Student: A lone phenylalanine sits among the strand, helix and loop residues of this site on a nuclear transport factor 2 family protein from Alphaproteobacteria. The binder is a nanobody, and numbering runs sequentially along each chain.

The target is: MTTADLAERFLRALETRDVEQIIPLWNDNGVMEFPYVPEGSPSRFEGVDAIRTTLASAFVQRTMMSFFDVTSYQAVDPNFAFVEFKGDMTLQSGAPYNNTYIAKVEARDGKLIHFKEFFNPLVDLAAGNPREAENQ

The starting binder is: EVQLVESGGGVVQPGGSLRLSCAASGSTSGIWVMAWYRQAPGKQRELVALINNGGLTDSADSVKGRFTISRVNAKDTVYLQMNSLRPEDTALYYCYMQTIRGGTVHTYWGQGTLVTVSS

Predicted starting complex, target first:
Amino acid sequence: MTTADLAERFLRALETRDVEQIIPLWNDNGVMEFPYVPEGSPSRFEGVDAIRTTLASAFVQRTMMSFFDVTSYQAVDPNFAFVEFKGDMTLQSGAPYNNTYIAKVEARDGKLIHFKEFFNPLVDLAAGNPREAENQ
Amino acid sequence: EVQLVESGGGVVQPGGSLRLSCAASGSTSGIWVMAWYRQAPGKQRELVALINNGGLTDSADSVKGRFTISRVNAKDTVYLQMNSLRPEDTALYYCYMQTIRGGTVHTYWGQGTLVTVSS
């Protein structure tokens, strides 16, 4: 299974919104990272427990979550891939949340060790930013 | 620099109830997520329930409908109301917290409180 194949498998697991189907794809020391997150929101989650908690929190904010236009690019280094994808999501409010993404994916021992996701933060701000700190 | 102190564990009969508390102290600004994990002997630690900074909650399928997480907004305290307890709920229950300071995520664990469900 290539790193690109693992990345696509992770995206399909995310659509289940069930962290227990997702966590087996991760190394225990994995890192999930969001470099474009607006200020005041977390950009980096280290370790499988932090990843589990963050994903579970994200799923509770959504009633529907799917990805489409998924295109993967396997790097010359077999441990790396890039994936472009689009999201079709519905927030708890009933409002749509439809972002566009590219992610740099790193695998170790057939599992995810680093997933660095770049999304459009203007979409987040327009949607009322579901990642805002409690003071907002 | 955050300290988490759990309380409320104990021995209870099947079908009984307990309320766990977790008090946070220290540099507690920027709370992002608070959660309860548990670990039974010989098993992996599992997420039981969470509450995010917007007040939305979720719980594991194994406890859904029986356990409720809540938070008092004016205090750095989270609760886990545990109803209809079963022997398989016997575990060490840990408080877990994520905070954000300057975009950096900090995670903290309590030392745990023991819940034993037996007759």
């Amino acid at each position: 299974m290539t790193t690109a194949d693992l990345a696509e498998r992770f995206l399909r697991a995310l659509e289940t919104r069930d962290v227990e189907q997702i966590i087996p794809l991760w190394n225990d020391n994995g890192v999930m990272e969001f470099p474009y997150v607006p200020e005041g929101s977390p950009s980096r989650f280290e370790g499988v427990d932090a990843i589990r908690t963050t994903l579970a929190s994200a799923f509770v904010q959504r009633t529907m979550m799917s990805f489409f236009d998924v295109t993967s690019y396997q790097a010359v280094d077999p441990n790396f891939a890039f994936v472009e994808f689009k999201g079709d999501m519905t927030l708890q409010s009933g409002a749509p949340y439809n972002n566009t993404y590219i992610a740099k994916v790193e695998a170790r021992d057939g599992k995810l060790i680093h997933f660095k996701e770049f999304f459009n933060p203007l979409v987040d701000l327009a949607a009322g930013n579901p990642r805002e700190a409690e003071n907002q | 620099e955050v300290q988490l102190v759990e309380s409320g564990g104990g021995v209870v009969q099947p079908g009984g109830s307990l309320r766990l508390s977790c008090a946070a102290s220290g540099s507690t600004s920027g709370i992002w997520v608070m959660a309860w994990y548990r670990q039974a002997p010989g098993k992996q630690r599992e997420l039981v329930a969470l509450i995010n900074n917007g007040g939305l909650t979720d719980s594991a399928d194994s406890v859904k409908g029986r356990f409720t997480i809540s938070r008092v907004n004016a205090k750095d305290t989270v609760y886990l109301q545990m109803n209809s307890l079963r022997p398989e709920d016997t575990a060490l229950y840990y408080c877990y917290m994520q905070t954000i300071r300057g975009g950096t995520v900090h995670t903290y664990w309590g030392q745990g409180t023991l819940v034993t469900v037996s007759s």

Tutor: Every structure and binding outcome here is a computed prediction, with nothing measured in an assay. Each candidate is compared with the reference, the best design so far.

Student: Do the binder swaps I31L and L56I damage the interface?

Tutor: Yes, predicted binding suffers. In CDR2, Leu56 lies against the target's Val60 and Gln61, while isoleucine keeps only Val60. Position 31, in CDR1, only grazes the target either way. The lost packing may outweigh a new salt bridge from binder Arg45 to target Asp49.

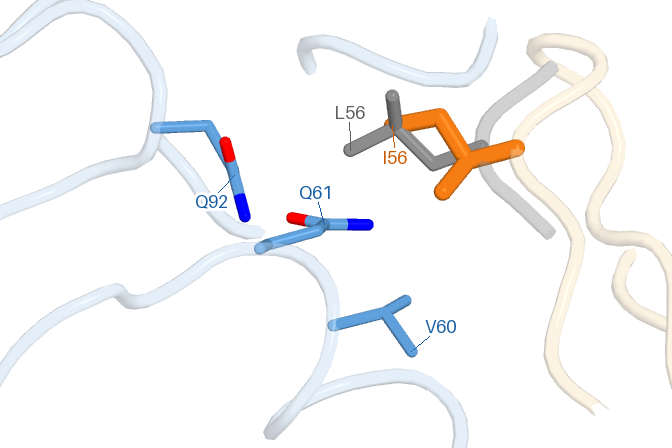
L56I is shown with the old side chain gray, the new one orange, and target Val60, Gln61 and Gln92 blue. These views use one predicted model apiece and draw its polar contacts as dashes; the text counts only contacts that most of the models share.

Student: Would H106V make a stronger or a weaker candidate?

Tutor: Stronger, the predictions say, so it becomes the reference. Neither residue at this CDR3 position holds a steady target contact. Binder Thr104 gains packing against target Arg44, so the benefit may be indirect.

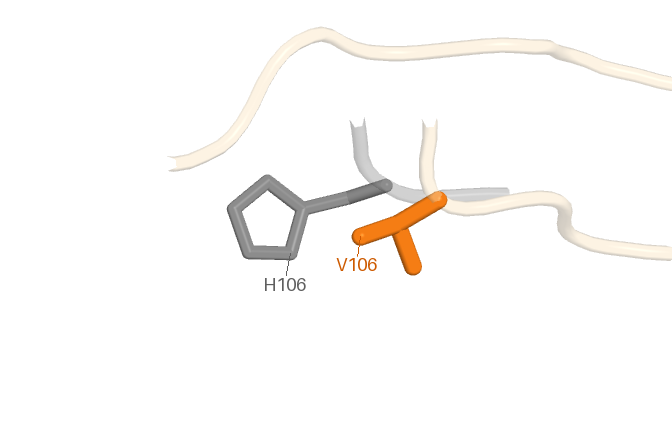
H106V is shown with no target residue near enough to draw.

Student: Can I order V33G with T107L without losing binding?

Tutor: No, binding is expected to drop. Leu107 in CDR3 settles against target Ala50, but glycine in CDR1 gives up Val33's contact with target Thr53. Uncovering that helix residue may cost more than the leucine adds.

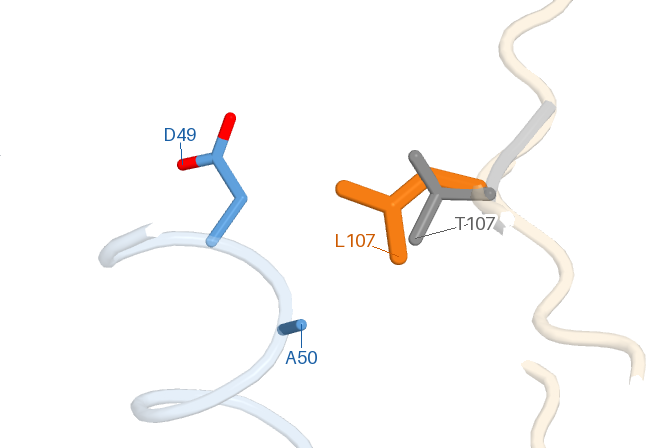
T107L is shown beside target Asp49 and Ala50.

Student: How would you classify W32Y with V33I?

Tutor: As affinity-enhancing in the model, and both CDR1 swaps carry forward. Trp32 touches the target's Ser41 and Pro42, whereas tyrosine meets Pro42, Phe45 and Ala133. Isoleucine, one carbon larger than valine, keeps target Thr53 and also reaches Ser57. Either swap could supply the gain.

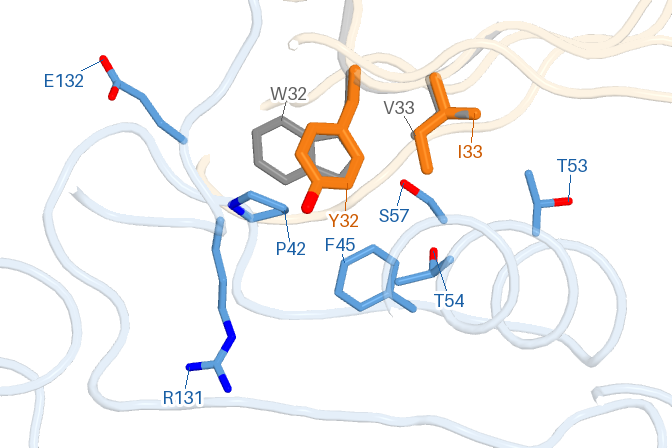
W32Y and V33I are shown with target Pro42, Phe45, Thr53 and Ser57.

Student: Is L50F with G103L an improvement over the reference?

Tutor: No, it's a large predicted step backward. Gly103 in CDR3 hydrogen-bonds, backbone to backbone, with target Ser43 and Arg44. The candidate docks differently, with Leu103 among target aromatics such as Phe67 and Tyr101, and CDR2's position 50 leaves target Ala56 and Ser57.

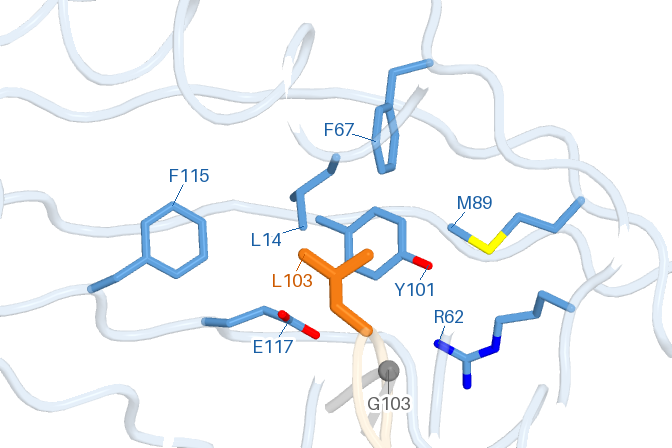
G103L is shown, binders superimposed, near target Phe67, Tyr101 and Phe115.

Student: Do G30N and T107Q harm the interface?

Tutor: No, they benefit predicted binding, and this is the new reference. Gln107 keeps threonine's packing against target Ala50 and adds hydrogen bonds to the backbone of Glu46 and Ala50. Asn30 in CDR1 merely brushes target Glu134. Glutamine's longer reach is a plausible explanation, though neither swap is isolated.

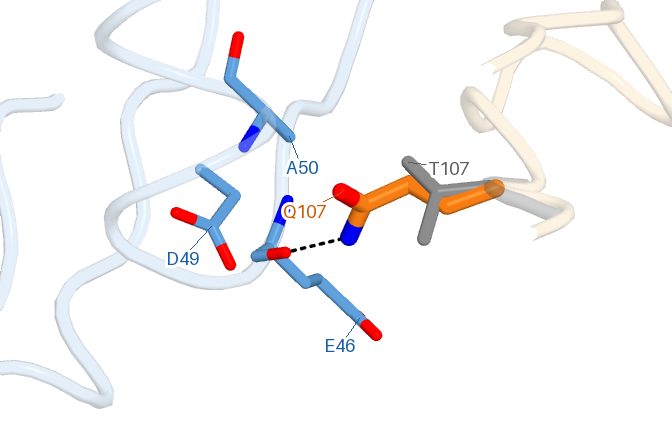
T107Q is shown with target Glu46, Asp49 and Ala50.

Student: Is a candidate with Y32W and Q107T stronger or weaker?

Tutor: Much weaker, as modelled. Tryptophan trades the target's Phe45 and Ala133 for Ser41, and threonine loses glutamine's hydrogen bonds to the target backbone. Their shares of the loss can't be separated.

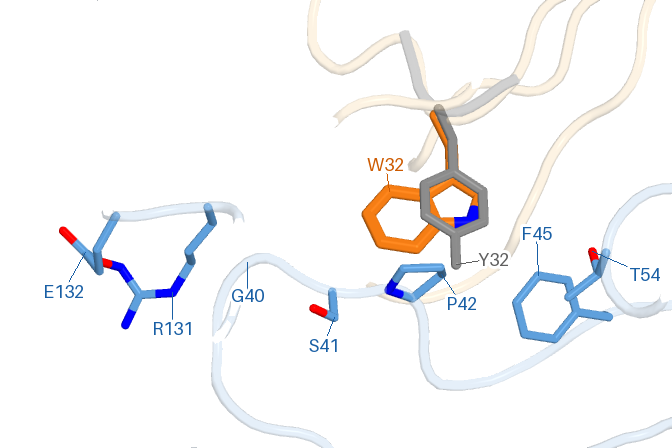
Y32W is shown near target Ser41, Pro42 and Phe45.

Student: Could I use I31T with N52D and keep binding?

Tutor: Yes, binding is expected to hold steady, so the reference stays. Position 31 loses only a glancing contact with target Ala133. In CDR2, position 52 moves its hydrogen bond from target Ser57 to Gln61, perhaps an even exchange.

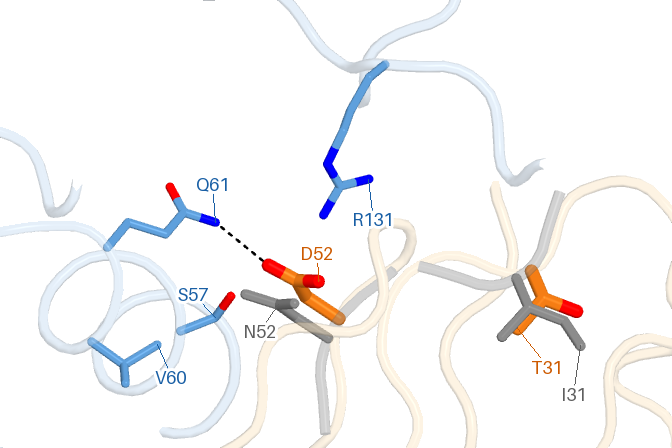
N52D and I31T are shown with target Ser57, Val60, Gln61 and Arg131.

Student: Is N30G with I33W enhancing, reducing or neutral?

Tutor: Strongly affinity-reducing, by prediction. The binder adopts another pose, with Gly30 bonding to target Gly40 and Trp33 lying against target Gly128, Asn129 and Pro130. Tryptophan may be too bulky for isoleucine's place beside target Thr53 and Ser57.

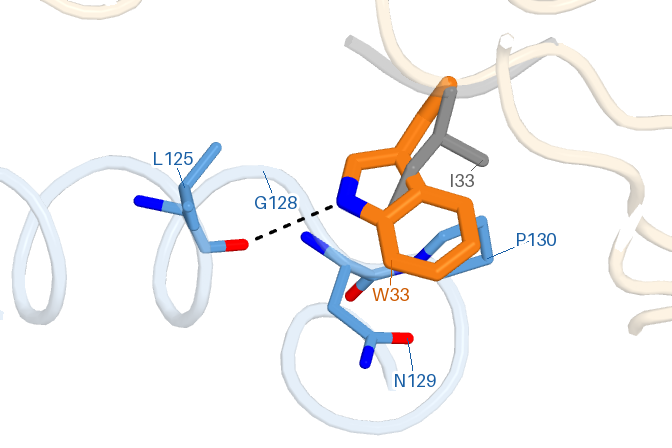
I33W is shown, binders superimposed, with target Leu125, Gly128, Asn129 and Pro130.

Student: Does I33D with N52L improve on the reference?

Tutor: No, it's a major computed setback, and the pose shifts. Asp33 hydrogen-bonds to target Ser57 but abandons Thr53, while Leu52 replaces a hydrogen bond with packing against target Ser57 and Val60. A charge probably sits poorly where isoleucine covers the helix.

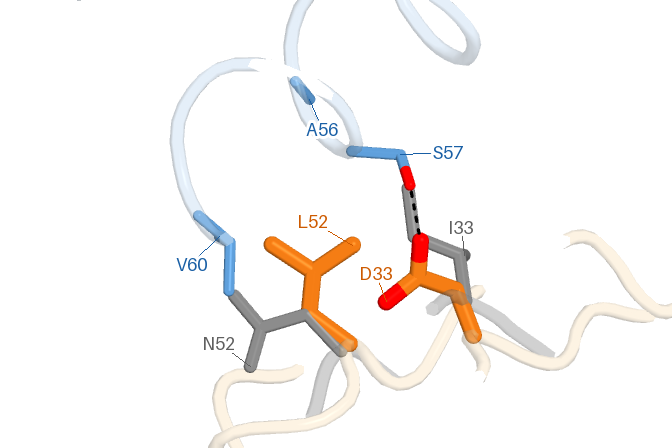
N52L and I33D are shown, binders superimposed, with target Ala56, Ser57 and Val60.

Student: Would Q98G with V105F damage the interface?

Tutor: No, predicted binding holds, though neither CDR3 swap is kept. Glycine drops Gln98's hydrogen bond to target Ala50 and its contact with Thr53. Phe105 retains valine's contacts with target Pro42, Arg44 and Phe45 and adds Ala50, which may compensate.

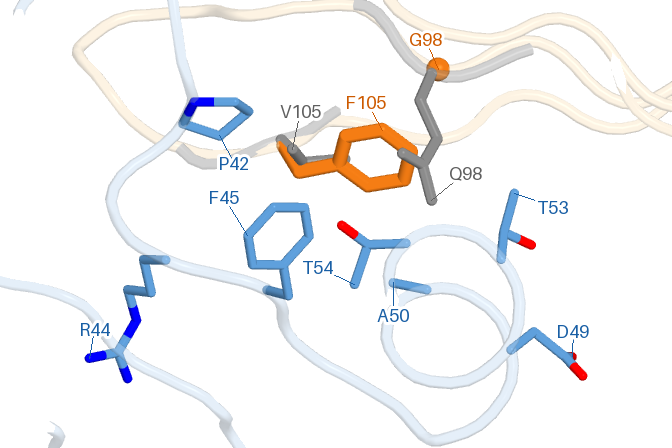
V105F and Q98G are shown with target Pro42, Phe45, Ala50 and Thr53.

Student: Is L50F alone stronger or weaker?

Tutor: Neither; it's modelled as equivalent, and leucine stays. The ring keeps target Ala56 and Ser57 and adds Val60, to no evident benefit. That points to G103L as the trouble in the earlier pair, although the reference has since changed.

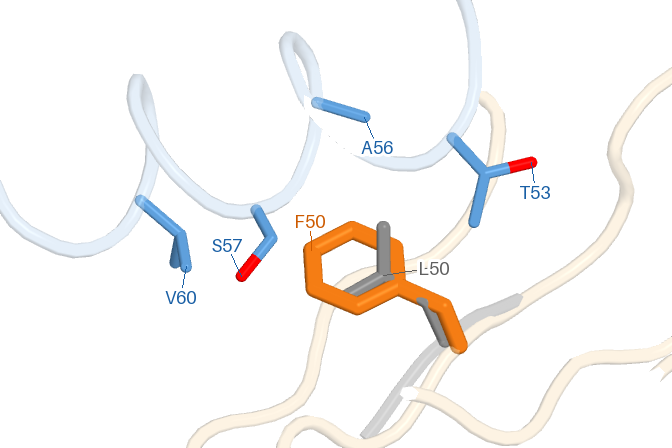
L50F is shown beside target Ala56, Ser57 and Val60.

Student: Can I order I33V with Y96R and expect binding to last?

Tutor: No, predicted binding drops sharply. Valine loses target Ser57, and arginine in CDR3 only skims target Thr53, where Tyr96 rests. The salt bridge from binder Arg45 to target Asp49 also goes. Both swaps plausibly loosen the fit along the helix.

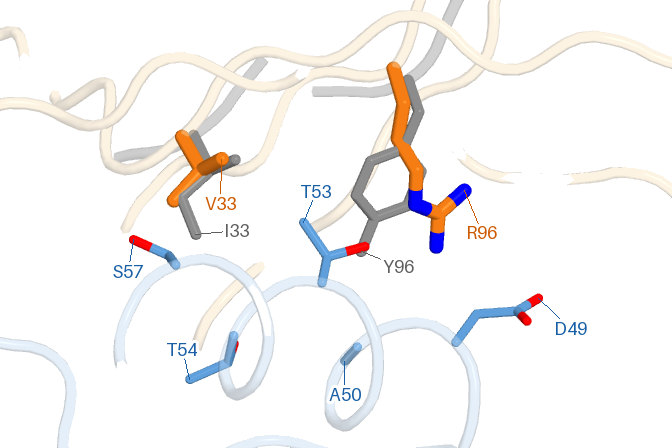
I33V and Y96R are shown with target Asp49, Ala50, Thr53 and Ser57.

Student: How does I33T classify on its own?

Tutor: Affinity-reducing, in the predictions. Threonine keeps target Thr53 but misses Ser57, and binder Tyr32 slips off target Phe45. This single swap suggests that isoleucine's size and nonpolar surface suit the position.

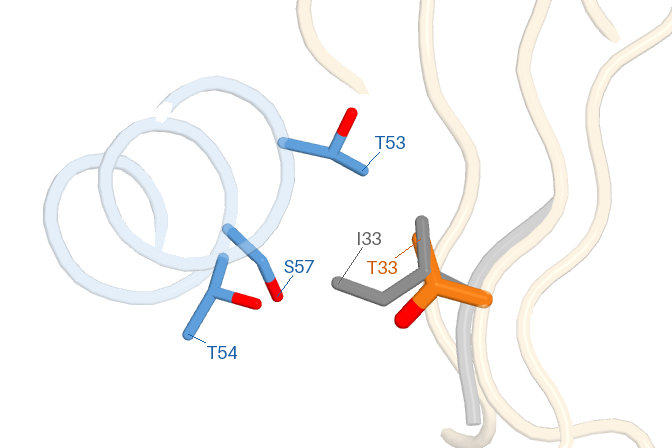
I33T is shown beside target Thr53, Thr54 and Ser57.

Student: Is Y32L with N52D an improvement?

Tutor: No, it's computed to be on par, and the reference stands. Leucine keeps target Pro42 and Ala133 without Phe45, and Asp52 again exchanges target Ser57 for Gln61. An aromatic ring at position 32 therefore seems dispensable.

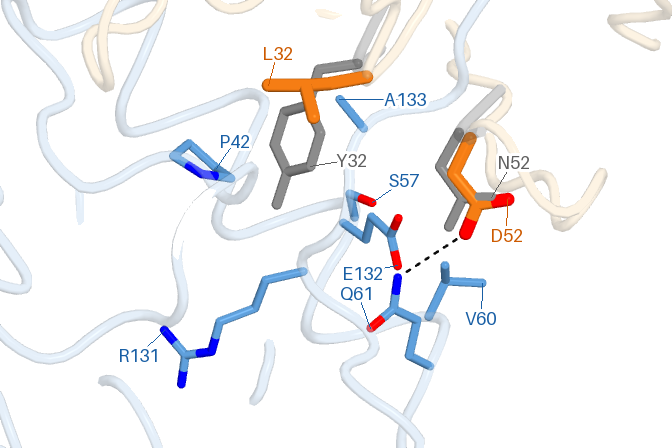
Y32L and N52D are shown with target Pro42, Ser57, Gln61 and Ala133.

Student: Do I33T and N53M hurt the interface?

Tutor: Yes, modelled binding suffers. Thr33 again falls short of target Ser57, while Met53 in CDR2 keeps target Glu134 but loses Ala133. Since I33T is unfavorable alone, methionine needn't be at fault.

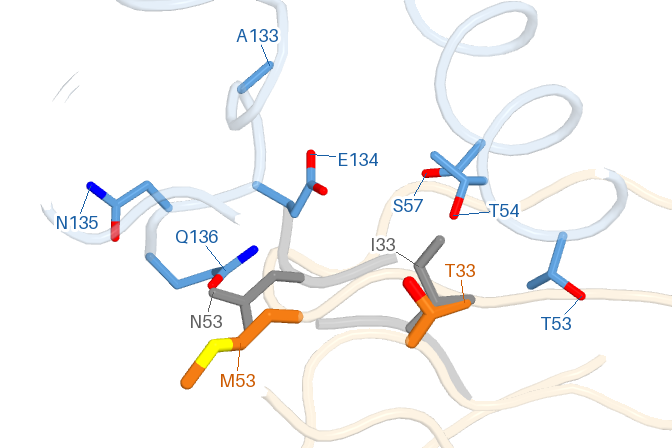
N53M and I33T are shown with target Thr53, Ser57, Ala133 and Glu134.

Student: Would Q98T with G103D be stronger or weaker?

Tutor: Far weaker, by prediction. In a different pose, Thr98 lacks glutamine's hold on target Ala50 and Thr53. Asp103 leaves target Ser43 and Arg44 for a salt bridge with Arg62, close to the like charges of Glu117 and Asp124. As with G103L, the backbone pairing may need glycine's flexibility, though neither swap appears alone.

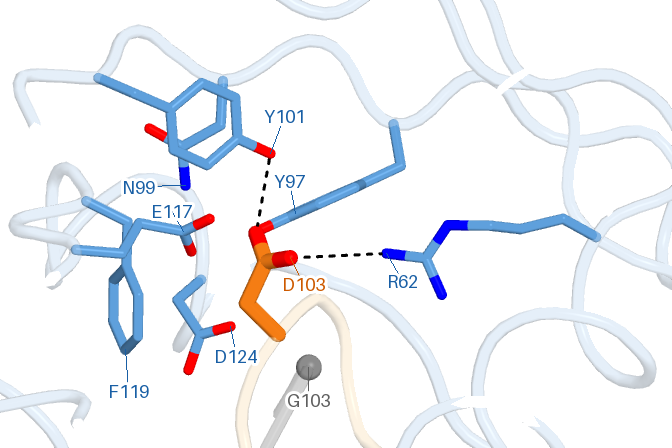
G103D is shown, binders superimposed, near target Arg62, Tyr97, Tyr101, Glu117 and Asp124.

Student: Which design comes out best overall?

Tutor: The one carrying G30N, W32Y, V33I, H106V and T107Q, which is predicted to bind far better than the start, with a confidently modelled interface.

Its sequence is: EVQLVESGGGVVQPGGSLRLSCAASGSTSNIYIMAWYRQAPGKQRELVALINNGGLTDSADSVKGRFTISRVNAKDTVYLQMNSLRPEDTALYYCYMQTIRGGTVVQYWGQGTLVTVSS

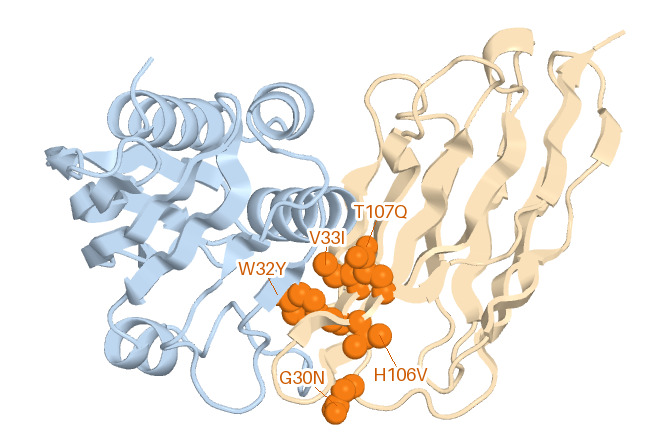
The whole final complex is shown with the target pale blue, the binder pale orange, and side chains that differ from the start as orange spheres.

Student: What does this target want from a binder?

Tutor: The predictions favor close coverage of the target helix around Thr53 and Ser57. On the binder, that means a medium-sized hydrophobic residue at 33, with isoleucine the best of those tried, supported by Tyr37, Leu50 and Tyr96. Framework Arg45 supplies a positive charge opposite target Asp49.

They also favor hydrogen bonds to the target's backbone, made by the main chain of binder Gly103 and Val105 and by the long amide side chain of Gln107. Tyrosine or leucine at 32 covers target Pro42 and Ala133, and valine is preferred to histidine at 106. Binder positions 31, 50 and 52 tolerate some change.

The things to avoid are small, polar or very bulky residues at 33 and, on the evidence of paired swaps only, replacing Gly103, putting arginine at 96 or shortening Gln107 to threonine.